# Editing a nanobody against a bacterial YlbF family regulator

Target, a YlbF family regulator: METTIEETAVMQKTRELCQAILDQPNMQSVQRRVKTFMGDEKARGQYDDVVSKGQALQQKQQMSVPLSGEEIADFEQHREALLQNPVAREFMDAQEEMHSVQHTIQQYVTKTLELGRLPTEEDLNGGCCGGHSSCGCGH

Starting nanobody, numbered sequentially: QVQLQESGGGLVQAGGSLRLSCKASGITVPLSLMTWYRQAPGKERELVALIFVFGITYTVDSVKGRFTISRDNVQNTVYLEMNNLKPEDTAVYYCNAVDRRDLLGYWGQGTQVTVSS

All structures and outcomes here are computed predictions, not measurements.

## Across the binding loops

Q: What happens in the nanobody's CDR2 with tyrosine in place of Phe52 and tryptophan in place of Phe54?

A: Predicted affinity decreases sharply. The phenylalanines cover a largely nonpolar target surface, including Met27, Val34, Phe91 and Met98. The edited binder cannot be placed reliably, so excess bulk or polarity is only a possible cause. The start remains the working design.

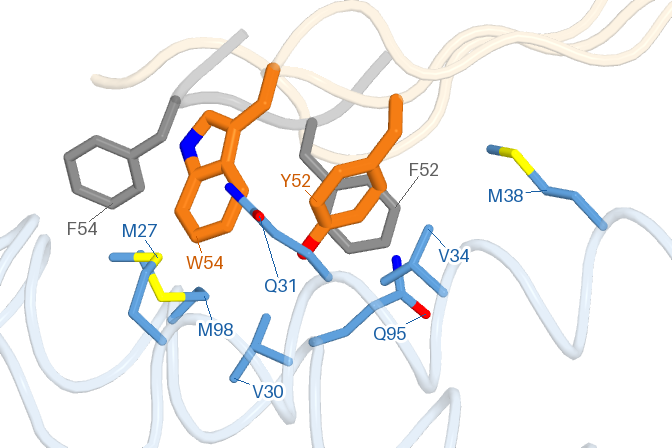
Tyr52 and Trp54 near target Met27, Val34 and Met98, with old side chains gray, new ones orange and target residues blue. Here and below, any dashes link polar atoms that lie close in one sampled model; only those that persist from model to model count as bonds in the text.

Q: What about serine in place of Pro30 in CDR1, with tyrosine in place of Asp99 and isoleucine in place of Asp102 in CDR3?

A: This design ranks lower. Tyr99 reaches target His99, but Ser30 loses the backbone hydrogen bond to target Gln102, and Ile102 finds no lasting partner. No edit can be blamed alone.

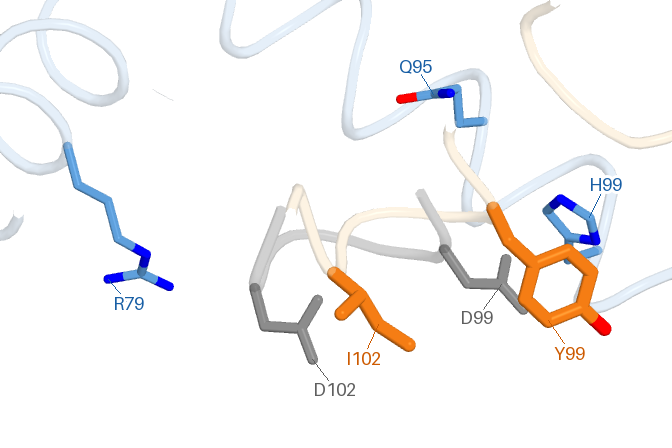
Ile102 and Tyr99 with target Arg79, Gln95 and His99.

Q: How does tyrosine in place of Leu104 fare in CDR3?

A: Predicted affinity is about unchanged, and leucine stays. Both side chains lie against target Gln58 and Phe75, and tyrosine trades target Gly54 for Leu57, apparently an even exchange.

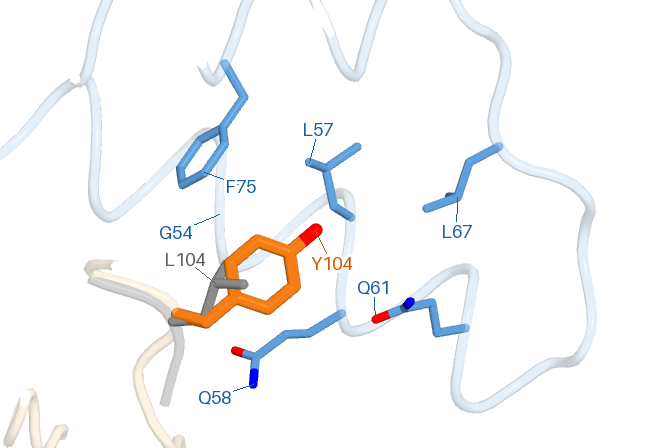
Tyr104 with target Gly54, Leu57, Gln58 and Phe75.

Q: And histidine in place of Phe54 in CDR2?

A: It is expected to reduce affinity greatly. Phenylalanine rests on target Met27 and Met98, which probably suit a nonpolar ring better than a polar one. No dependable structure emerges to check that.

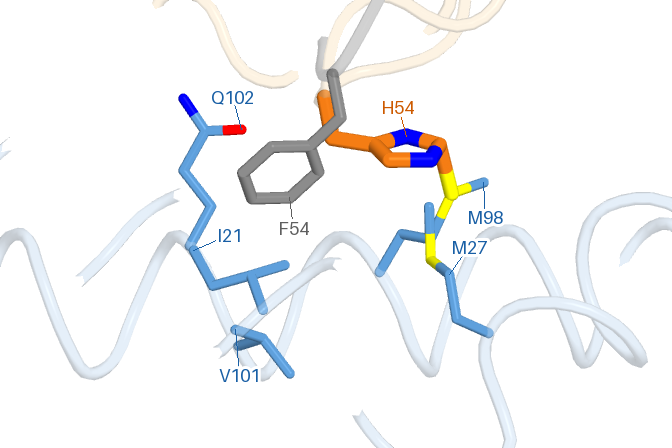
His54 with target Ile21, Met27 and Met98.

Q: What follows from glutamate in place of both Tyr58 in CDR2 and Arg101 in CDR3?

A: Predicted affinity increases greatly, and this becomes the working design. Glu58 keeps tyrosine's contact with target Met38 and adds target Val34 and Lys35, whose positive charge may favor an acid. Position 101 goes from grazing target Arg79 to sitting near the like-charged target Glu96. Glu58 thus seems the likelier contributor, though it is not tested alone.

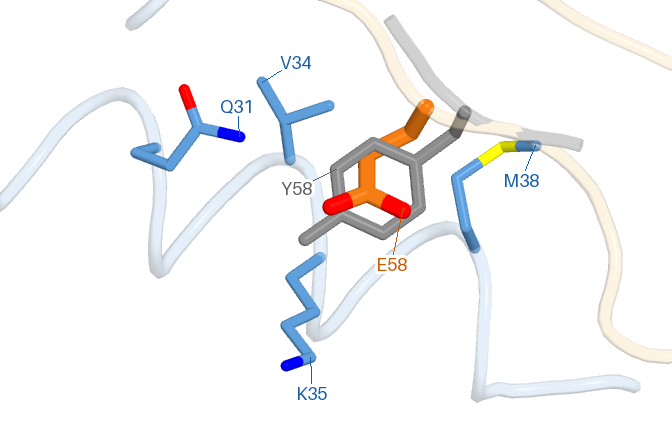
Glu58 with target Val34, Lys35 and Met38.

## CDR2 and its neighbors

Q: What comes of tryptophan in place of Pro30, histidine in place of Phe52 and asparagine in place of Arg100, one in each loop?

A: The design ranks far lower. Trp30 loses the backbone bond to target Gln102, and His52 gives up target Val30 and Phe91. Asn100 bonds to the backbone of target Met92, but forfeits arginine's salt bridge to target Glu96 and hydrogen bond to target His99. Any of these losses may matter.

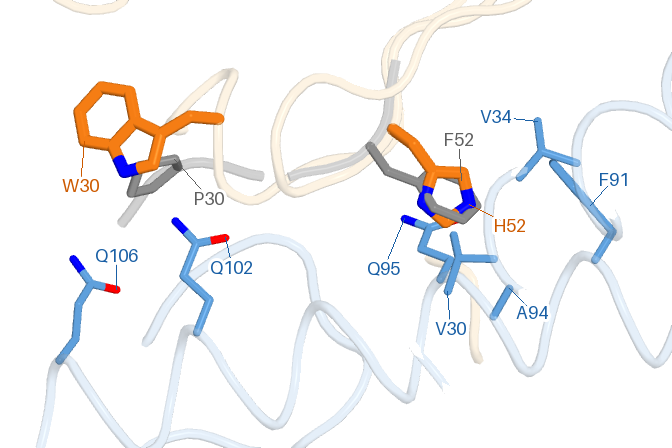
His52 and Trp30 with target Val34, Phe91, Gln95 and Gln102.

Q: What does leucine in place of Phe52 do?

A: It is predicted to boost binding and joins the working design. Leucine keeps target Gln95 but drops the ring's contacts with target Val30, Val34, Phe91 and Ala94. The binder's Trp107 gains a hydrogen bond to target Gln55, but the contacts do not clearly explain the gain.

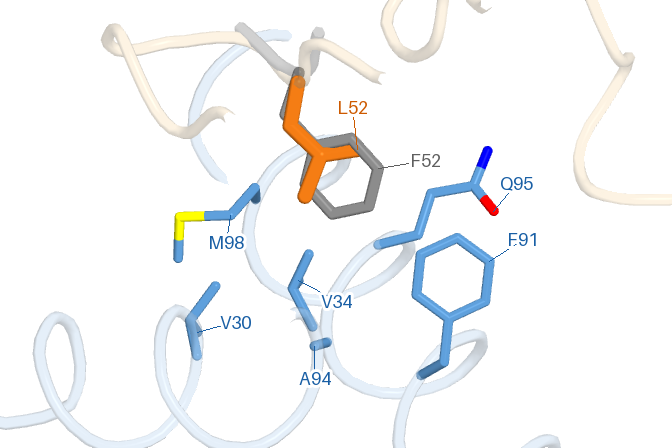
Leu52 with target Val34, Phe91 and Gln95.

Q: How about histidine in place of Val53 and methionine in place of Ile56, both in CDR2?

A: Predicted affinity decreases. Position 53 shifts from target Met98 and Gln102 to Gln95 and His99, while position 56 trades target Met27 and Met98 for Gln31 and Val34. Losing nonpolar contact with those methionines may be the cost.

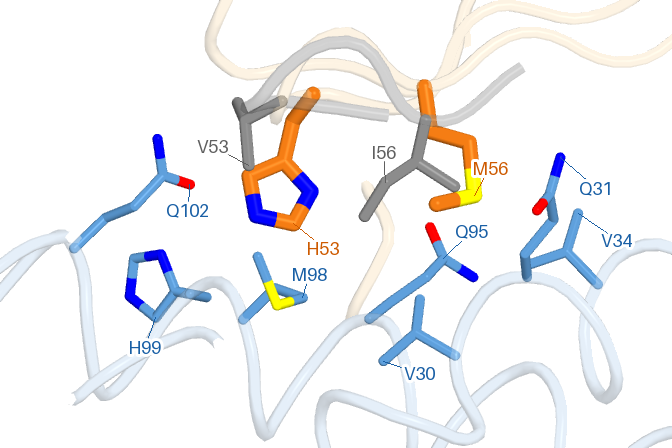
Met56 and His53 with target Val30, Gln31, Met98 and His99.

Q: What is the effect of histidine in place of Pro30 in CDR1?

A: It ranks lower. Proline only brushes target Gln102 and Gln106 here, and histidine only Gln102, while the binder's Arg100 loses its packing against target Glu96. Proline's rigidity may help shape the loop.

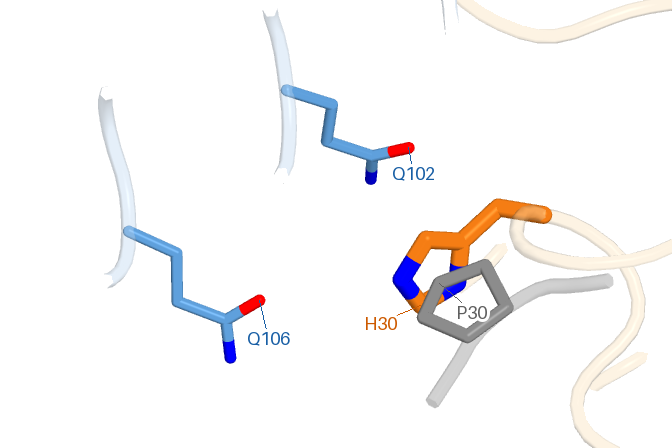
His30 with target Gln102 and Gln106.

Q: And serine in place of Phe54, with alanine in place of Val98 in CDR3?

A: The pair is predicted to diminish binding severely. Phe54 nestles among target Ile21, Met98, Val101 and Gln102, whereas serine reaches only Met98. Ala98 loses valine's contact with target Val51. Both smaller side chains probably bury less nonpolar surface.

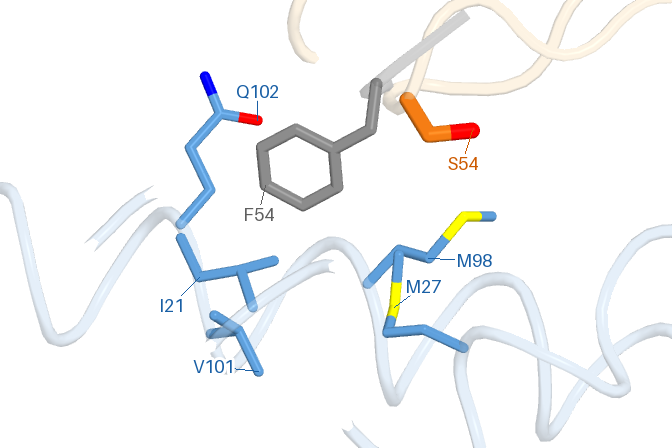
Ser54 with target Ile21, Met98, Val101 and Gln102.

Q: What happens with valine in place of both Met34 in CDR1 and Leu50 in CDR2, plus arginine in place of Glu101?

A: These edits are expected to enhance affinity, and all enter the working design. The restored Arg101 forms a salt bridge with target Asp93, where glutamate merely skimmed target Arg79. The binder's Val50 keeps target Met38 but loses target Val34 and Phe91, and binder position 34 has no stable contact before or after. The charge pairing is a plausible cause, but it is not isolated.

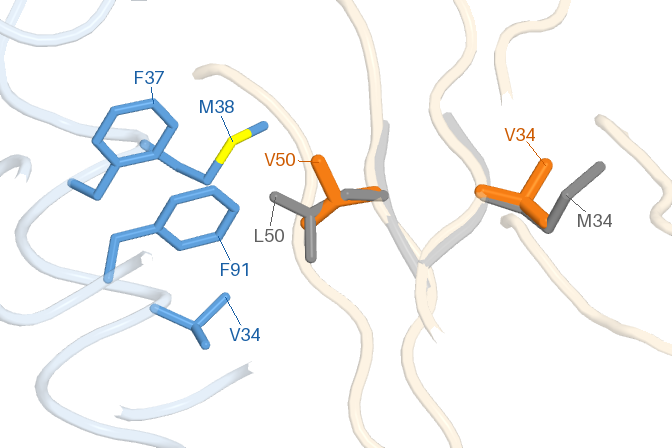
The binder's new Val50 and Val34 with target Val34, Met38 and Phe91.

## CDR3 and the wider interface

Q: How does lysine in place of Gly105 fare in CDR3?

A: Predicted affinity decreases. Lysine touches target Val51, but glycine's backbone hydrogen bond to target Gln58 disappears, and the neighboring binder leucines lose target Tyr47 and Phe75. Glycine may allow a loop shape that lysine disfavors.

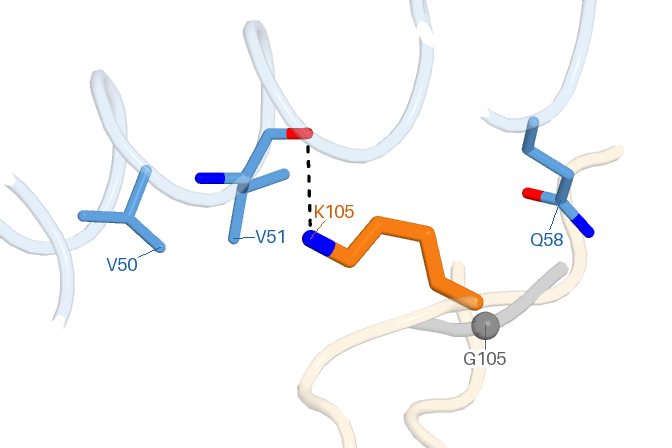
Lys105 with target Val50, Val51 and Gln58.

Q: What about isoleucine in place of Asp99, glutamate in place of Asp102 and tyrosine in place of Leu104?

A: This CDR3 combination ranks lower. Positions 99 and 102 stay at the fringe of the interface, and Tyr104 adds target Leu57. In CDR1, Val29 and Ser32 lose target Gln106 and His99, respectively. Since Tyr104 alone is neutral in an earlier design, the other edits or the combination may be responsible.

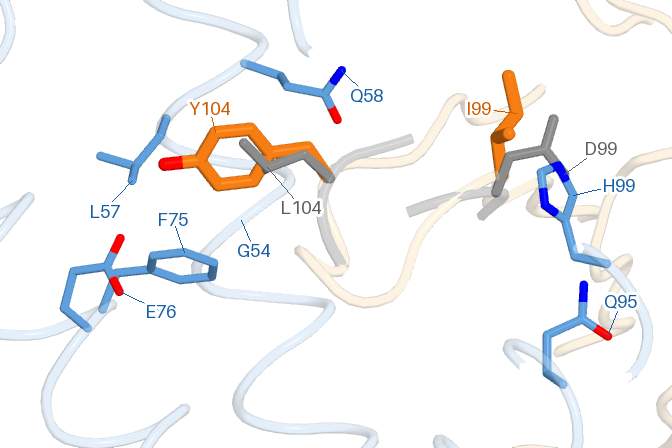
Tyr104 and Ile99 with target Leu57, Phe75, Gln95 and His99.

Q: What results from glutamine in place of Val29 in CDR1, with valine in place of Leu52 and methionine in place of Ile56?

A: They are expected to reduce affinity. Gln29 adds target Gln102, but Val52 exchanges target Val34 and Gln95 for Met98, and Met56 exchanges target Val34 and Met98 for Gln31. The binder's Thr57 also loses its backbone bond to target Gln31, suggesting a poorer CDR2 fit.

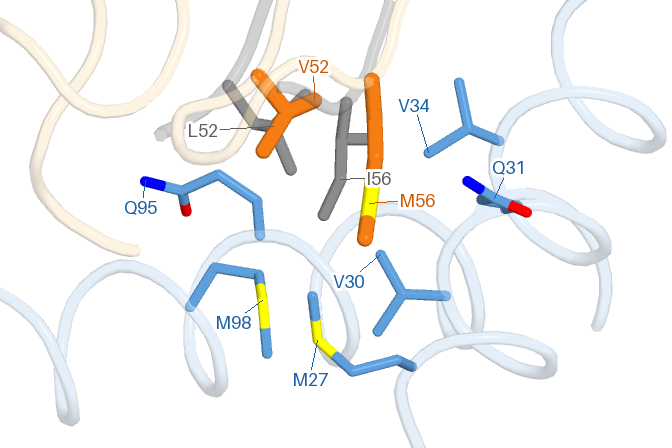
Met56 and Val52 with target Gln31, Val34, Gln95 and Met98.

Q: And tryptophan in place of Ser32 in CDR1, with asparagine in place of Asp102?

A: The design ranks lower. Asn102 gains a backbone hydrogen bond with target Arg79, but Trp32 loses serine's bond to target Gln95 and contact with target His99. The binder's Val29 and Pro30 lose their partners too, so the large ring may displace CDR1.

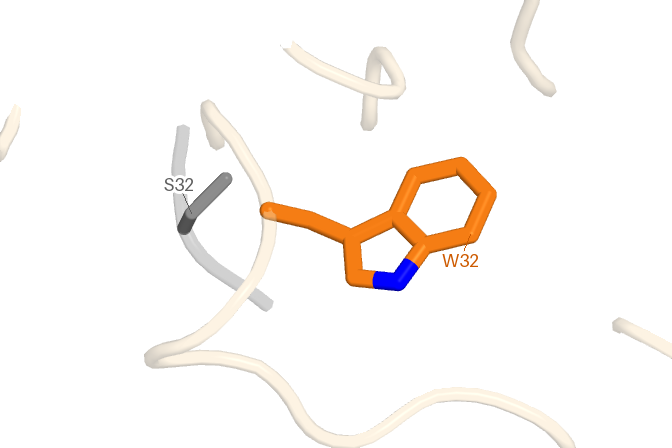
Tryptophan in place of Ser32, with the old binder laid onto the new pose and no target residue near enough to draw.

Q: How does CDR2 respond to leucine in place of Val50 and serine in place of Ile56?

A: Predicted affinity decreases steeply. Leu50 regains target Phe91, while Ser56 swaps contact with target Met27, Val30, Val34 and Met98 for a hydrogen bond to target Gln31. That bond probably cannot repay the lost nonpolar packing, though CDR1 contacts also slip and neither edit is isolated.

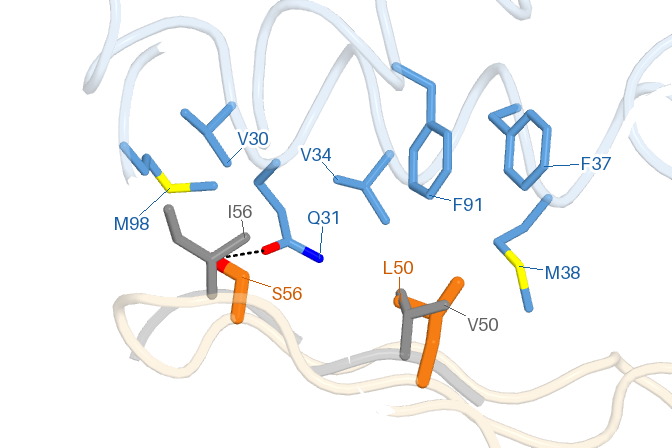
Ser56 and Leu50 with target Gln31, Val34, Met38 and Phe91.

Q: What does tryptophan in place of Leu103 do in CDR3?

A: It ranks about level, so leucine stays. The ring keeps target Val50 and trades target Tyr47, Val51 and Met92 for Phe75 and Arg79, while the binder's Leu104 loses target Gly54 and Phe75. Gains and losses seem to cancel.

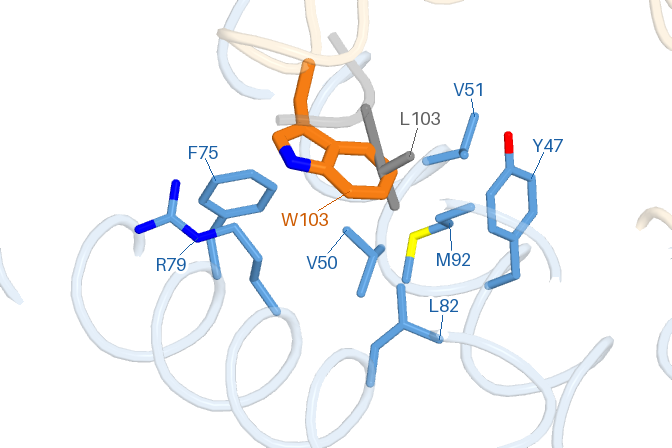
Trp103 with target Tyr47, Val50, Phe75 and Arg79.

## The whole interface

The best design ranks far higher than the start. It carries valine in place of Met34 and Leu50, leucine in place of Phe52, and glutamate in place of Tyr58.

Its sequence: QVQLQESGGGLVQAGGSLRLSCKASGITVPLSLVTWYRQAPGKERELVAVILVFGITETVDSVKGRFTISRDNVQNTVYLEMNNLKPEDTAVYYCNAVDRRDLLGYWGQGTQVTVSS

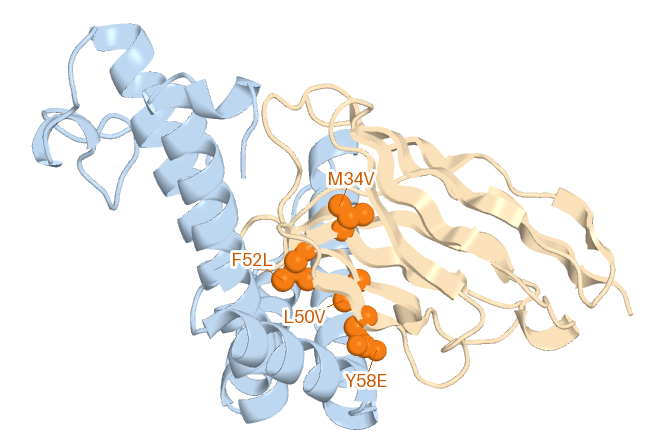
The final complex, with the target pale blue, the binder pale orange and side chains that differ from the start as orange spheres.

The predictions favor a nonpolar CDR2 core: Phe54 against target Ile21, Met98 and Val101, Ile56 across target Met27, Val30 and Val34, and leucine at binder position 52. They also favor designs with complementary charges, Glu58 beside target Lys35 and Arg101 with target Asp93, although both arrive alongside other edits.

In CDR1, the favored residues are rigid Pro30 and small, polar Ser32, which bond to target Gln102 and Gln95. In CDR3, Gly105 keeps its backbone bond to target Gln58, and leucines suffice at 103 and 104, where larger rings bring no predicted gain. The predictions argue against polar replacements at binder position 54 and against lysine at 105. Less directly, they also discourage serine at 56 and bulk at 32.